# Side chains at the interface between a minibinder and RelE

A proline near the start of a short helix lay in the middle of the target site, with hydrophobic side chains of the binder gathered around it. The target was RelE, a bacterial addiction module toxin, and the binder was a 67-residue minibinder. All structures and binding outcomes described here came from computation, not measurement.

Target sequence: MNRIFIELPPFRRYLDDLQEGDDLLKEIQEALLEDPELGDVIPGTGGLRKMRHKGKGKGKSGGYRITYLHRPDVEKVYLIVLYAKNEQENLSEGEKRVLKHLVETLKSEGRRS

Starting binder: MTYEEIKELLKKRAKKKGVSDELFEAFLIIFMGSNRHIKTLEEWADYFQENKDELIEMAVEFAKTVQ

Folding the sequences together gives this model.
Amino acid sequence: MNRIFIELPPFRRYLDDLQEGDDLLKEIQEALLEDPELGDVIPGTGGLRKMRHKGKGKGKSGGYRITYLHRPDVEKVYLIVLYAKNEQENLSEGEKRVLKHLVETLKSEGRRS
Amino acid sequence: MTYEEIKELLKKRAKKKGVSDELFEAFLIIFMGSNRHIKTLEEWADYFQENKDELIEMAVEFAKTVQ
Repeated sequence: MNRIFIELPPFRRYLDDLQEGDDLLKEIQEALLEDPELGDVIPGTGGLRKMRHKGKGKGKSGGYRITYLHRPDVEKVYLIVLYAKNEQENLSEGEKRVLKHLVETLKSEGRRS
Repeated sequence: MTYEEIKELLKKRAKKKGVSDELFEAFLIIFMGSNRHIKTLEEWADYFQENKDELIEMAVEFAKTVQ
């Protein structure tokens, strides 16, 4: 079975607003197919990871940040947040707790299969 | 409306369409994290009031995707 990428709606909405969003998505998917643990684990979230990706063919000084969840037991990658690197962000402890519960929900769905 | 008031309105509408309070909170964190150009709760309250229907539809799709 091949790895399945699941785009959460906020992630897809961000891509749809980009002129070259389909190319960006393909690049992100290719990177995560080669190494789904490329991103660092975000502490306190139950396993969310954060990676950086530079857009191909764009002379940008920044690039993109991607938050995702790798579920190796069911060969799924959930693509969760996408934003431009210039937009600084840290999750609060409260936000981490809410996202941890989401991660638990995503993991329990795979656990029953 | 204040941020808390419009958030509760949206949460109630989403719940009528099958989105649990917990999933709606997660959806907002994720959506707001993808729109960092909006900085204050007052700005978010204005955004939510102007985009209610789209946000509810996206929250419903979000819930369908994660379950």

In the starting model, the binder's second helix lay across that proline, Pro10, the target strand carrying Ile80 and Val81, and the target helix bearing Val98 and Leu102. Its third helix covered the target from Leu8 to Arg13 and reached Leu106. Each round was compared with the current lead, initially this design.

## The rim of the interface

Round 1 put glutamate in place of binder Lys16, a first-helix residue with no lasting target contact. In this variant, predicted binding was about as strong as in the current lead, which was retained. Glutamate made no steady contact either, probably explaining why the charge reversal mattered little. Binder Glu22 lost its hydrogen bond to target His101 without evident cost.

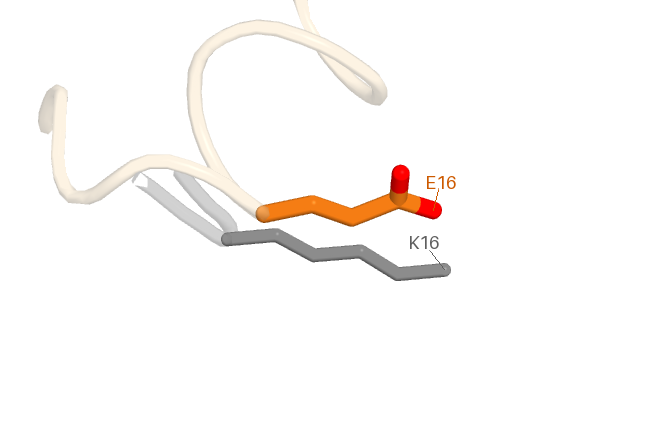
Glutamate in place of binder Lys16, with the old side chain gray and the new one orange; target residues, blue in close-ups, were too distant to draw. Each close-up shows one of several predicted models, with close polar atoms joined by dashes; a bond that most other predictions lack is treated as absent in the text.

Round 2 combined isoleucine in place of Phe27, which rested on target Pro10 from the second helix, with arginine in place of Glu54, which formed a salt bridge to target Arg13 from the third. The pair was a predicted downgrade and was dropped. Ile27 had no steady hold on the target, and Arg54 made a backbone hydrogen bond with Arg13 instead of the salt bridge. Losing the ring on the proline or bringing like charges together could each have hurt.

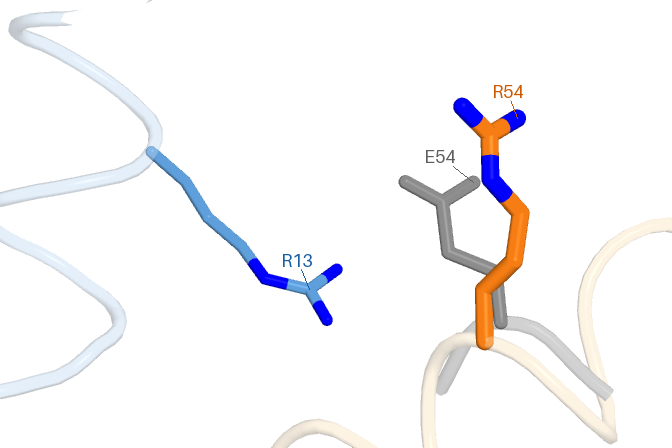
Arginine in place of binder Glu54, with target Arg13.

Round 3 tried aspartate in place of third-helix Glu61, which touched target Pro9 and paired with target Arg12. When it was introduced, modelled binding was essentially unchanged, and the lead stayed. The shorter acid kept the Pro9 contact but gave up the salt bridge, suggesting that this charge pair contributed little.

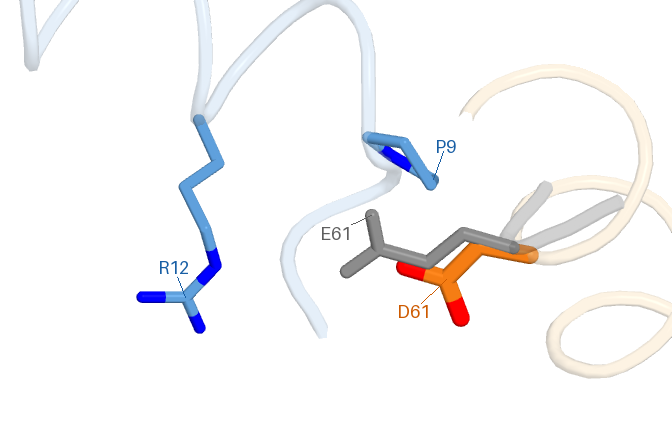
Aspartate in place of binder Glu61, with target Pro9 and Arg12.

## The hydrophobic face and its borders

Round 4 placed phenylalanine at the position of binder Ile30, which sat against target Pro10, Ile80, Val81 and Leu99. With this replacement, RelE was predicted to find the binder a looser partner, so isoleucine stayed. The ring kept all those neighbors and also reached target Leu48. The contacts alone did not explain the decline, though the larger side chain may have crowded the site.

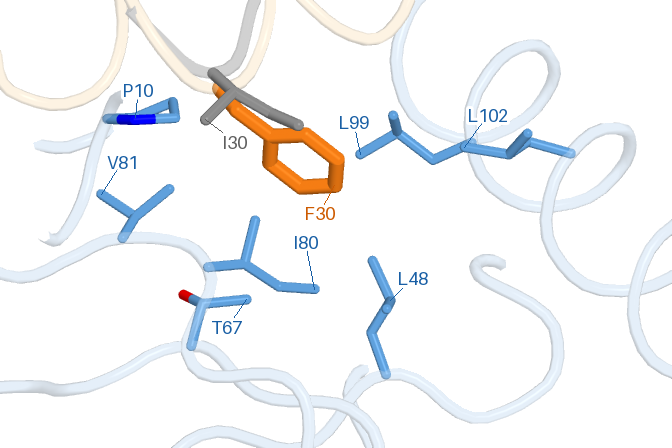
Phenylalanine in place of binder Ile30, among target Pro10, Leu48, Ile80, Val81 and Leu99.

Round 5 introduced aspartate in place of second-helix Glu22, hydrogen-bonded to target His101, and glutamate in place of third-helix Thr65, which leaned on target Leu8. The computed effect on binding was unfavorable, and neither was kept. Asp22 preserved the hydrogen bond, whereas Glu65 only grazed target Ile6, Leu8 and Pro9. Binder Phe31 and Glu61 also slipped off their target prolines. A charge beside Leu8 was a plausible cause, but it was not tested alone.

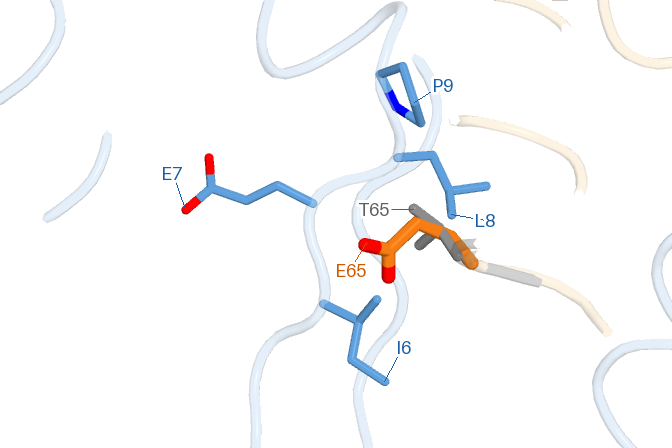
Glutamate in place of binder Thr65, with target Ile6, Glu7, Leu8 and Pro9.

Round 6 put leucine in place of Ala26, whose methyl group met target Leu102 from the second helix. In this variant, predicted binding was far weaker than in the current lead, and alanine stayed. The complex could not be modelled reliably, leaving the new contacts unknown. The binder and target helices probably approached too closely here to admit a leucine.

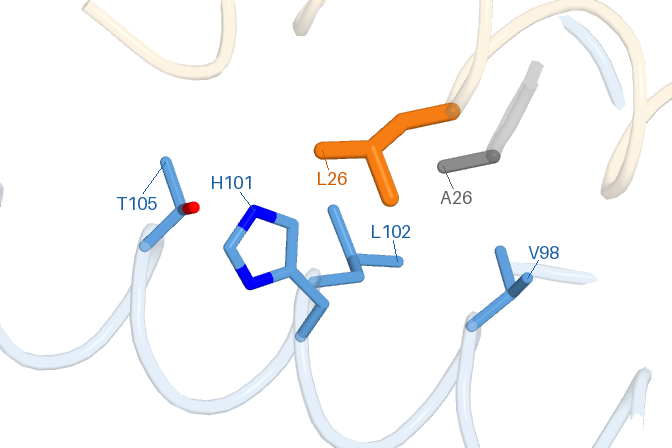
Leucine in place of binder Ala26, with target Val98, His101, Leu102 and Thr105.

Round 7 paired tyrosine in place of Ile29, which lay along target Glu95, Val98 and Leu99, with asparagine in place of Phe31, which touched target Pro10. These second-helix replacements amounted to a large predicted downgrade and were discarded. No trustworthy bound arrangement emerged. Extra bulk against the target helix, lost hydrophobic cover on the proline, or both may have been responsible.

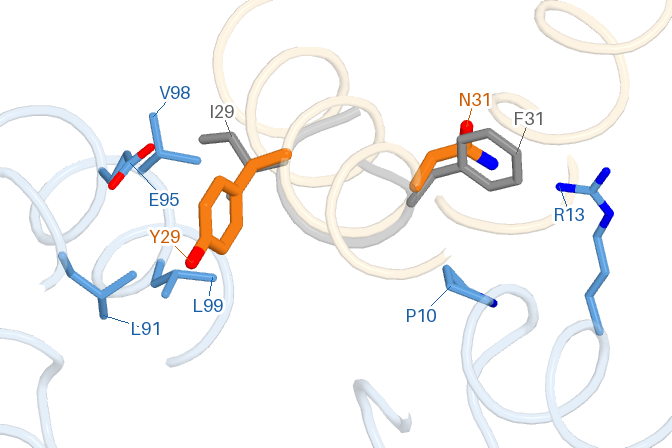
Tyrosine and asparagine in place of binder Ile29 and Phe31, with target Pro10, Glu95, Val98 and Leu99.

Round 8 tried asparagine in place of Glu22, the partner of target His101, with isoleucine again in place of Phe27 on target Pro10. When both were introduced, modelled binding weakened, and the lead was unchanged. Asn22 merely brushed target Val98, and Ile27 again made no lasting contact. As in round 2, binder Phe31 left Pro10 while binder Phe62 gained it. The repeat suggested that isoleucine disturbed the packing around the proline, although neither round isolated it.

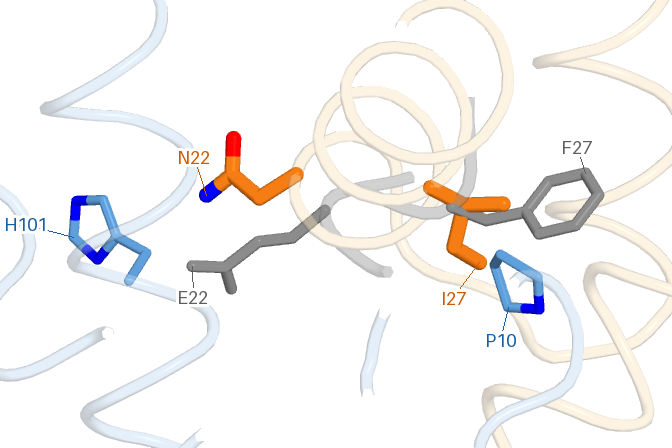
Asparagine and isoleucine in place of binder Glu22 and Phe27, with target His101 and Pro10.

Round 9 combined aspartate in place of Glu61, next to target Pro9 and Arg12, with isoleucine in place of Phe62, which spanned target Leu8, Pro9 and Leu102. The resulting binder was expected to be a far looser partner and was set aside. Its position on the target was too uncertain to assign contacts. Because Asp61 alone had been neutral, suspicion fell on Ile62, which may have been too short to bridge these separate stretches of RelE.

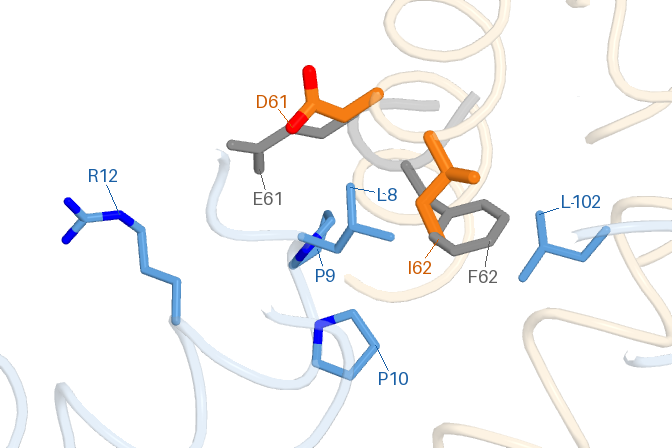
Aspartate and isoleucine in place of binder Glu61 and Phe62, with target Leu8, Pro9, Pro10, Arg12 and Leu102.

## The target strand and the surfaces around it

Round 10 put asparagine in place of Ser34, a second-helix residue in only glancing contact with target Pro10, Tyr14, Val81 and Leu82. The predicted effect was favorable, and this variant became the current lead. Asn34 settled against Pro10 and Val81 and hydrogen-bonded to the target backbone at Ile80 and Leu82, while binder Ile30 lost its Val81 contact. An amide can both donate and accept hydrogen bonds, and it probably satisfied strand backbone groups that serine was too short to engage.

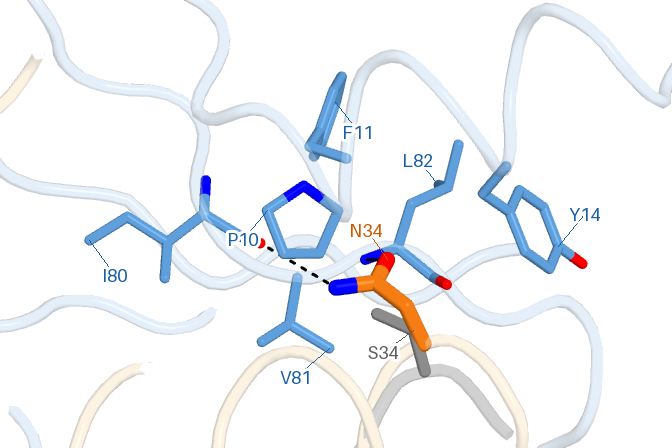
Asparagine in place of binder Ser34, with target Pro10, Tyr14, Ile80, Val81 and Leu82.

Round 11 tried glutamine in place of Val66, which nestled among target Leu8, Leu102 and Leu106 at the end of the third helix. In this variant, computed binding was much weaker than in the current lead, so valine stayed. No dependable model of the complex resulted. A cluster of leucine side chains offers an amide no hydrogen-bond partners, which likely made it costly to bury.

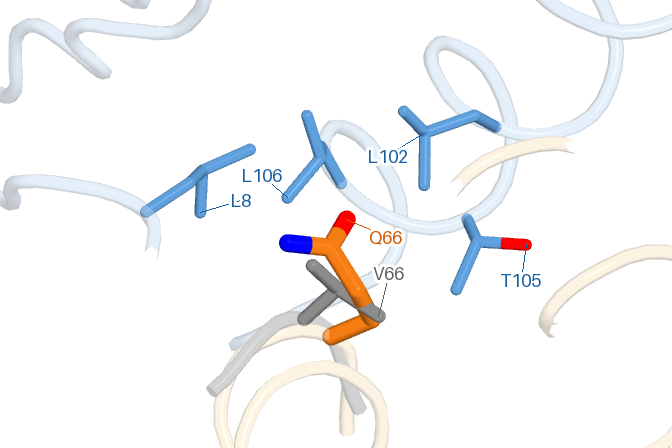
Glutamine in place of binder Val66, laid onto the earlier design's pose, with target Leu8, Leu102, Thr105 and Leu106.

Round 12 brought glutamate in place of Phe27, on target Pro10, and alanine in place of Arg36, a loop residue that touched target Tyr83 and formed a salt bridge with target Glu89. This was a severe downgrade in the prediction and was not carried forward. Glu27 gained a salt bridge to target Arg13, but Ala36 had no steady contact, and binder Ile29 and Ile30 lost target Leu99 and Ile80, respectively. The new charge pair apparently could not make up for the combined losses.

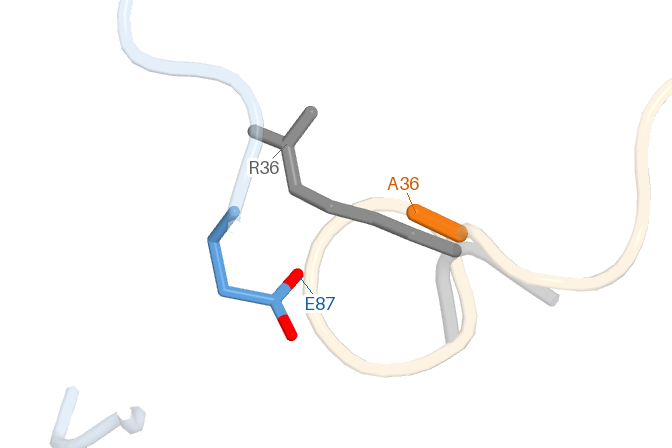
Alanine in place of binder Arg36, with the old binder laid onto the new pose and target Glu87 drawn.

Round 13 used leucine in place of Phe27, on target Pro10, and tyrosine in place of Phe62, against target Leu8, Pro9 and Leu102. When these entered the current lead, predicted binding weakened, and both phenylalanines were retained. Leu27 still reached Pro10, but Tyr62 no longer met Leu8. Contacts gained elsewhere, including binder Leu23 with target Thr105, did not compensate. The hydroxyl may have suited its nonpolar surroundings poorly, or leucine may have covered the proline less well than a flat ring.

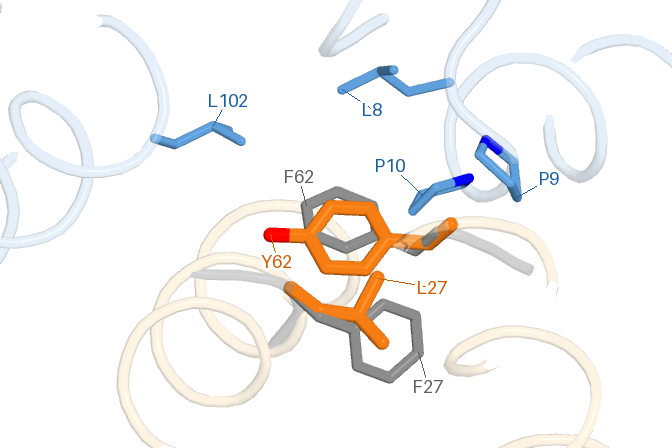
Leucine and tyrosine in place of binder Phe27 and Phe62, with target Leu8, Pro9, Pro10 and Leu102.

Round 14 put alanine in place of second-helix Glu25, which skimmed target Val98. RelE was predicted to find this an essentially unchanged partner, and the lead kept glutamate. Alanine made the same faint contact, suggesting that this side chain bore little of the interface.

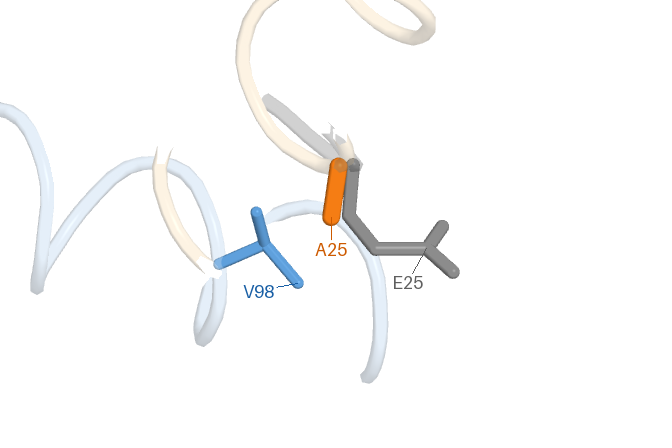
Alanine in place of binder Glu25, with target Val98.

Round 15 combined tryptophan in place of Phe31, on target Pro10, with glutamate in place of Asn34, which was hydrogen-bonded to the target strand. The modelled effect was strongly unfavorable, and both were dropped. Trp31 hardly reached Pro10, and binder Phe27 lost it. Glu34 still lay against target Pro10 and Val81 but made no backbone hydrogen bonds. A charged carboxylate cannot donate as an amide does, which offered one explanation; the bulk of tryptophan offered another.

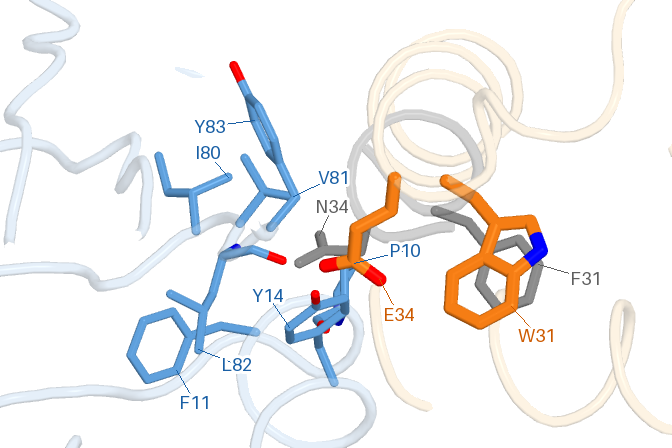
Tryptophan and glutamate in place of binder Phe31 and Asn34, with target Pro10, Ile80, Val81 and Leu82.

## The center, the leucine patch and the loop

Round 16 tried valine in place of Ile30, then touching target Pro10, Ile80 and Leu99, and aspartate in place of Glu54, the partner of target Arg13. In this variant, predicted binding was stronger, and it became the current lead with both replacements. Val30 kept Pro10 and Ile80 but released Leu99, Asp54 preserved the salt bridge, and binder Glu22 lost its hydrogen bond to target His101. The contacts showed no obvious gain. An easier fit for valine would agree with round 4, but the shorter acid could equally have helped.

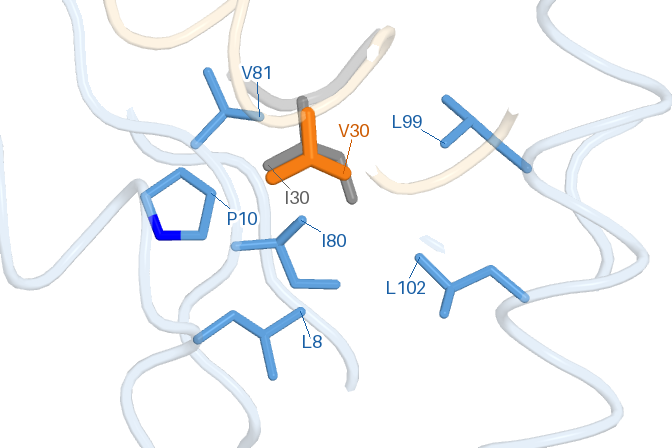
Valine in place of binder Ile30, with target Pro10, Ile80, Val81 and Leu99.

Round 17 paired isoleucine in place of second-helix Leu23, in light contact with target Leu102 and Thr105, with phenylalanine in place of Val66, which met target Leu8, Leu102, Thr105 and Leu106. The pair counted as a predicted downgrade and was not kept. Ile23 only grazed Leu102, Phe66 lost Leu8, and binder Thr65 picked up target Tyr78. The ring may have fitted the leucine patch less neatly than valine, though a cost from the beta-branched isoleucine within a helix was also possible.

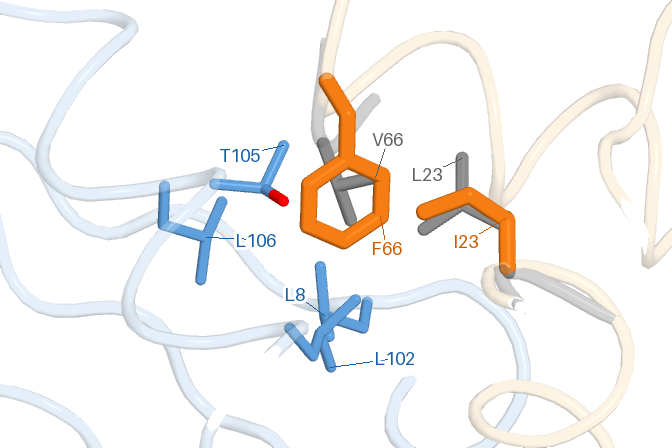
Isoleucine and phenylalanine in place of binder Leu23 and Val66, with target Leu8, Leu102, Thr105 and Leu106.

Round 18 put leucine in place of Arg36 and tyrosine in place of Phe48. The arginine had lain against target Tyr83, Glu87 and Glu89 and hydrogen-bonded to the backbone of target Gln88, while the third-helix phenylalanine had no lasting target contact. When both were introduced, computed binding fell sharply, and the lead stayed. Leu36 met target Tyr14 and Asp17 instead, binder Ile38 gained Glu87, and Tyr48 remained off the target. Removing a positive hydrogen-bond donor from the acidic target loop probably hurt, although Tyr48 might have disturbed the binder itself.

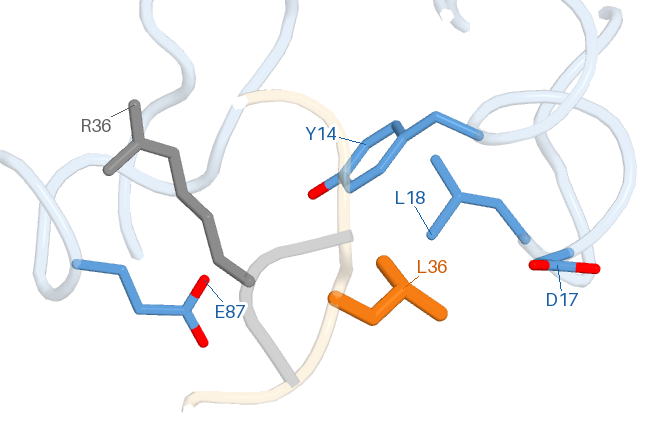
Leucine in place of binder Arg36, with the old binder laid onto the new pose and target Tyr14, Asp17, Leu18 and Glu87 drawn.

## The whole interface

The best design came from round 16 and carried valine in place of Ile30, asparagine in place of Ser34 and aspartate in place of Glu54. It was predicted to bind far better than the starting design, and its interface was modelled with confidence.

Final binder: MTYEEIKELLKKRAKKKGVSDELFEAFLIVFMGNNRHIKTLEEWADYFQENKDDLIEMAVEFAKTVQ

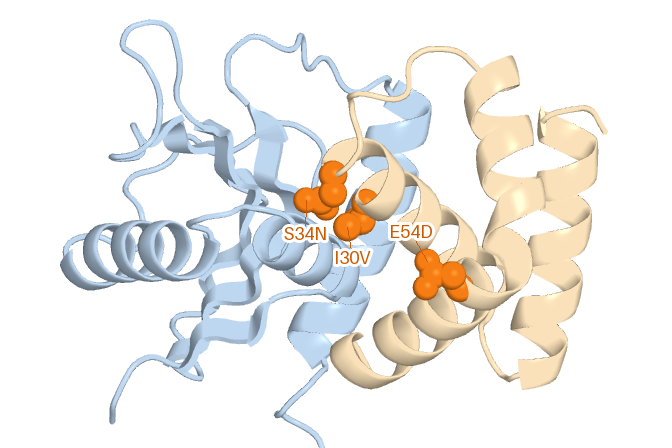
The final complex, with the target pale blue, the binder pale orange and the side chains that differ from the start as orange spheres.

The predictions favored a closely fitted hydrophobic face. On the binder, this meant Phe27 and Phe31 around target Pro10, Phe62 bridging target Leu8 and Leu102, and aliphatic Ile29 along the target helix, although these were only varied in paired replacements. Binder Met58 also covered the prolines but was never varied. Compact side chains were preferred at binder positions 26, 30 and 66, which ended as alanine, valine and valine.

Among polar groups, the clearest predicted gain came from binder Asn34, whose amide met the backbone of the target strand. The favored designs also kept an acid at binder position 54 opposite target Arg13, and Arg36 beside the acidic target loop. Binder positions 16, 25 and 61 tolerated the single replacements tried. The predictions argued against adding bulk at the close-packed positions, setting polar groups against the target's leucines, and giving up the phenylalanines around its prolines, even when new contacts appeared in exchange.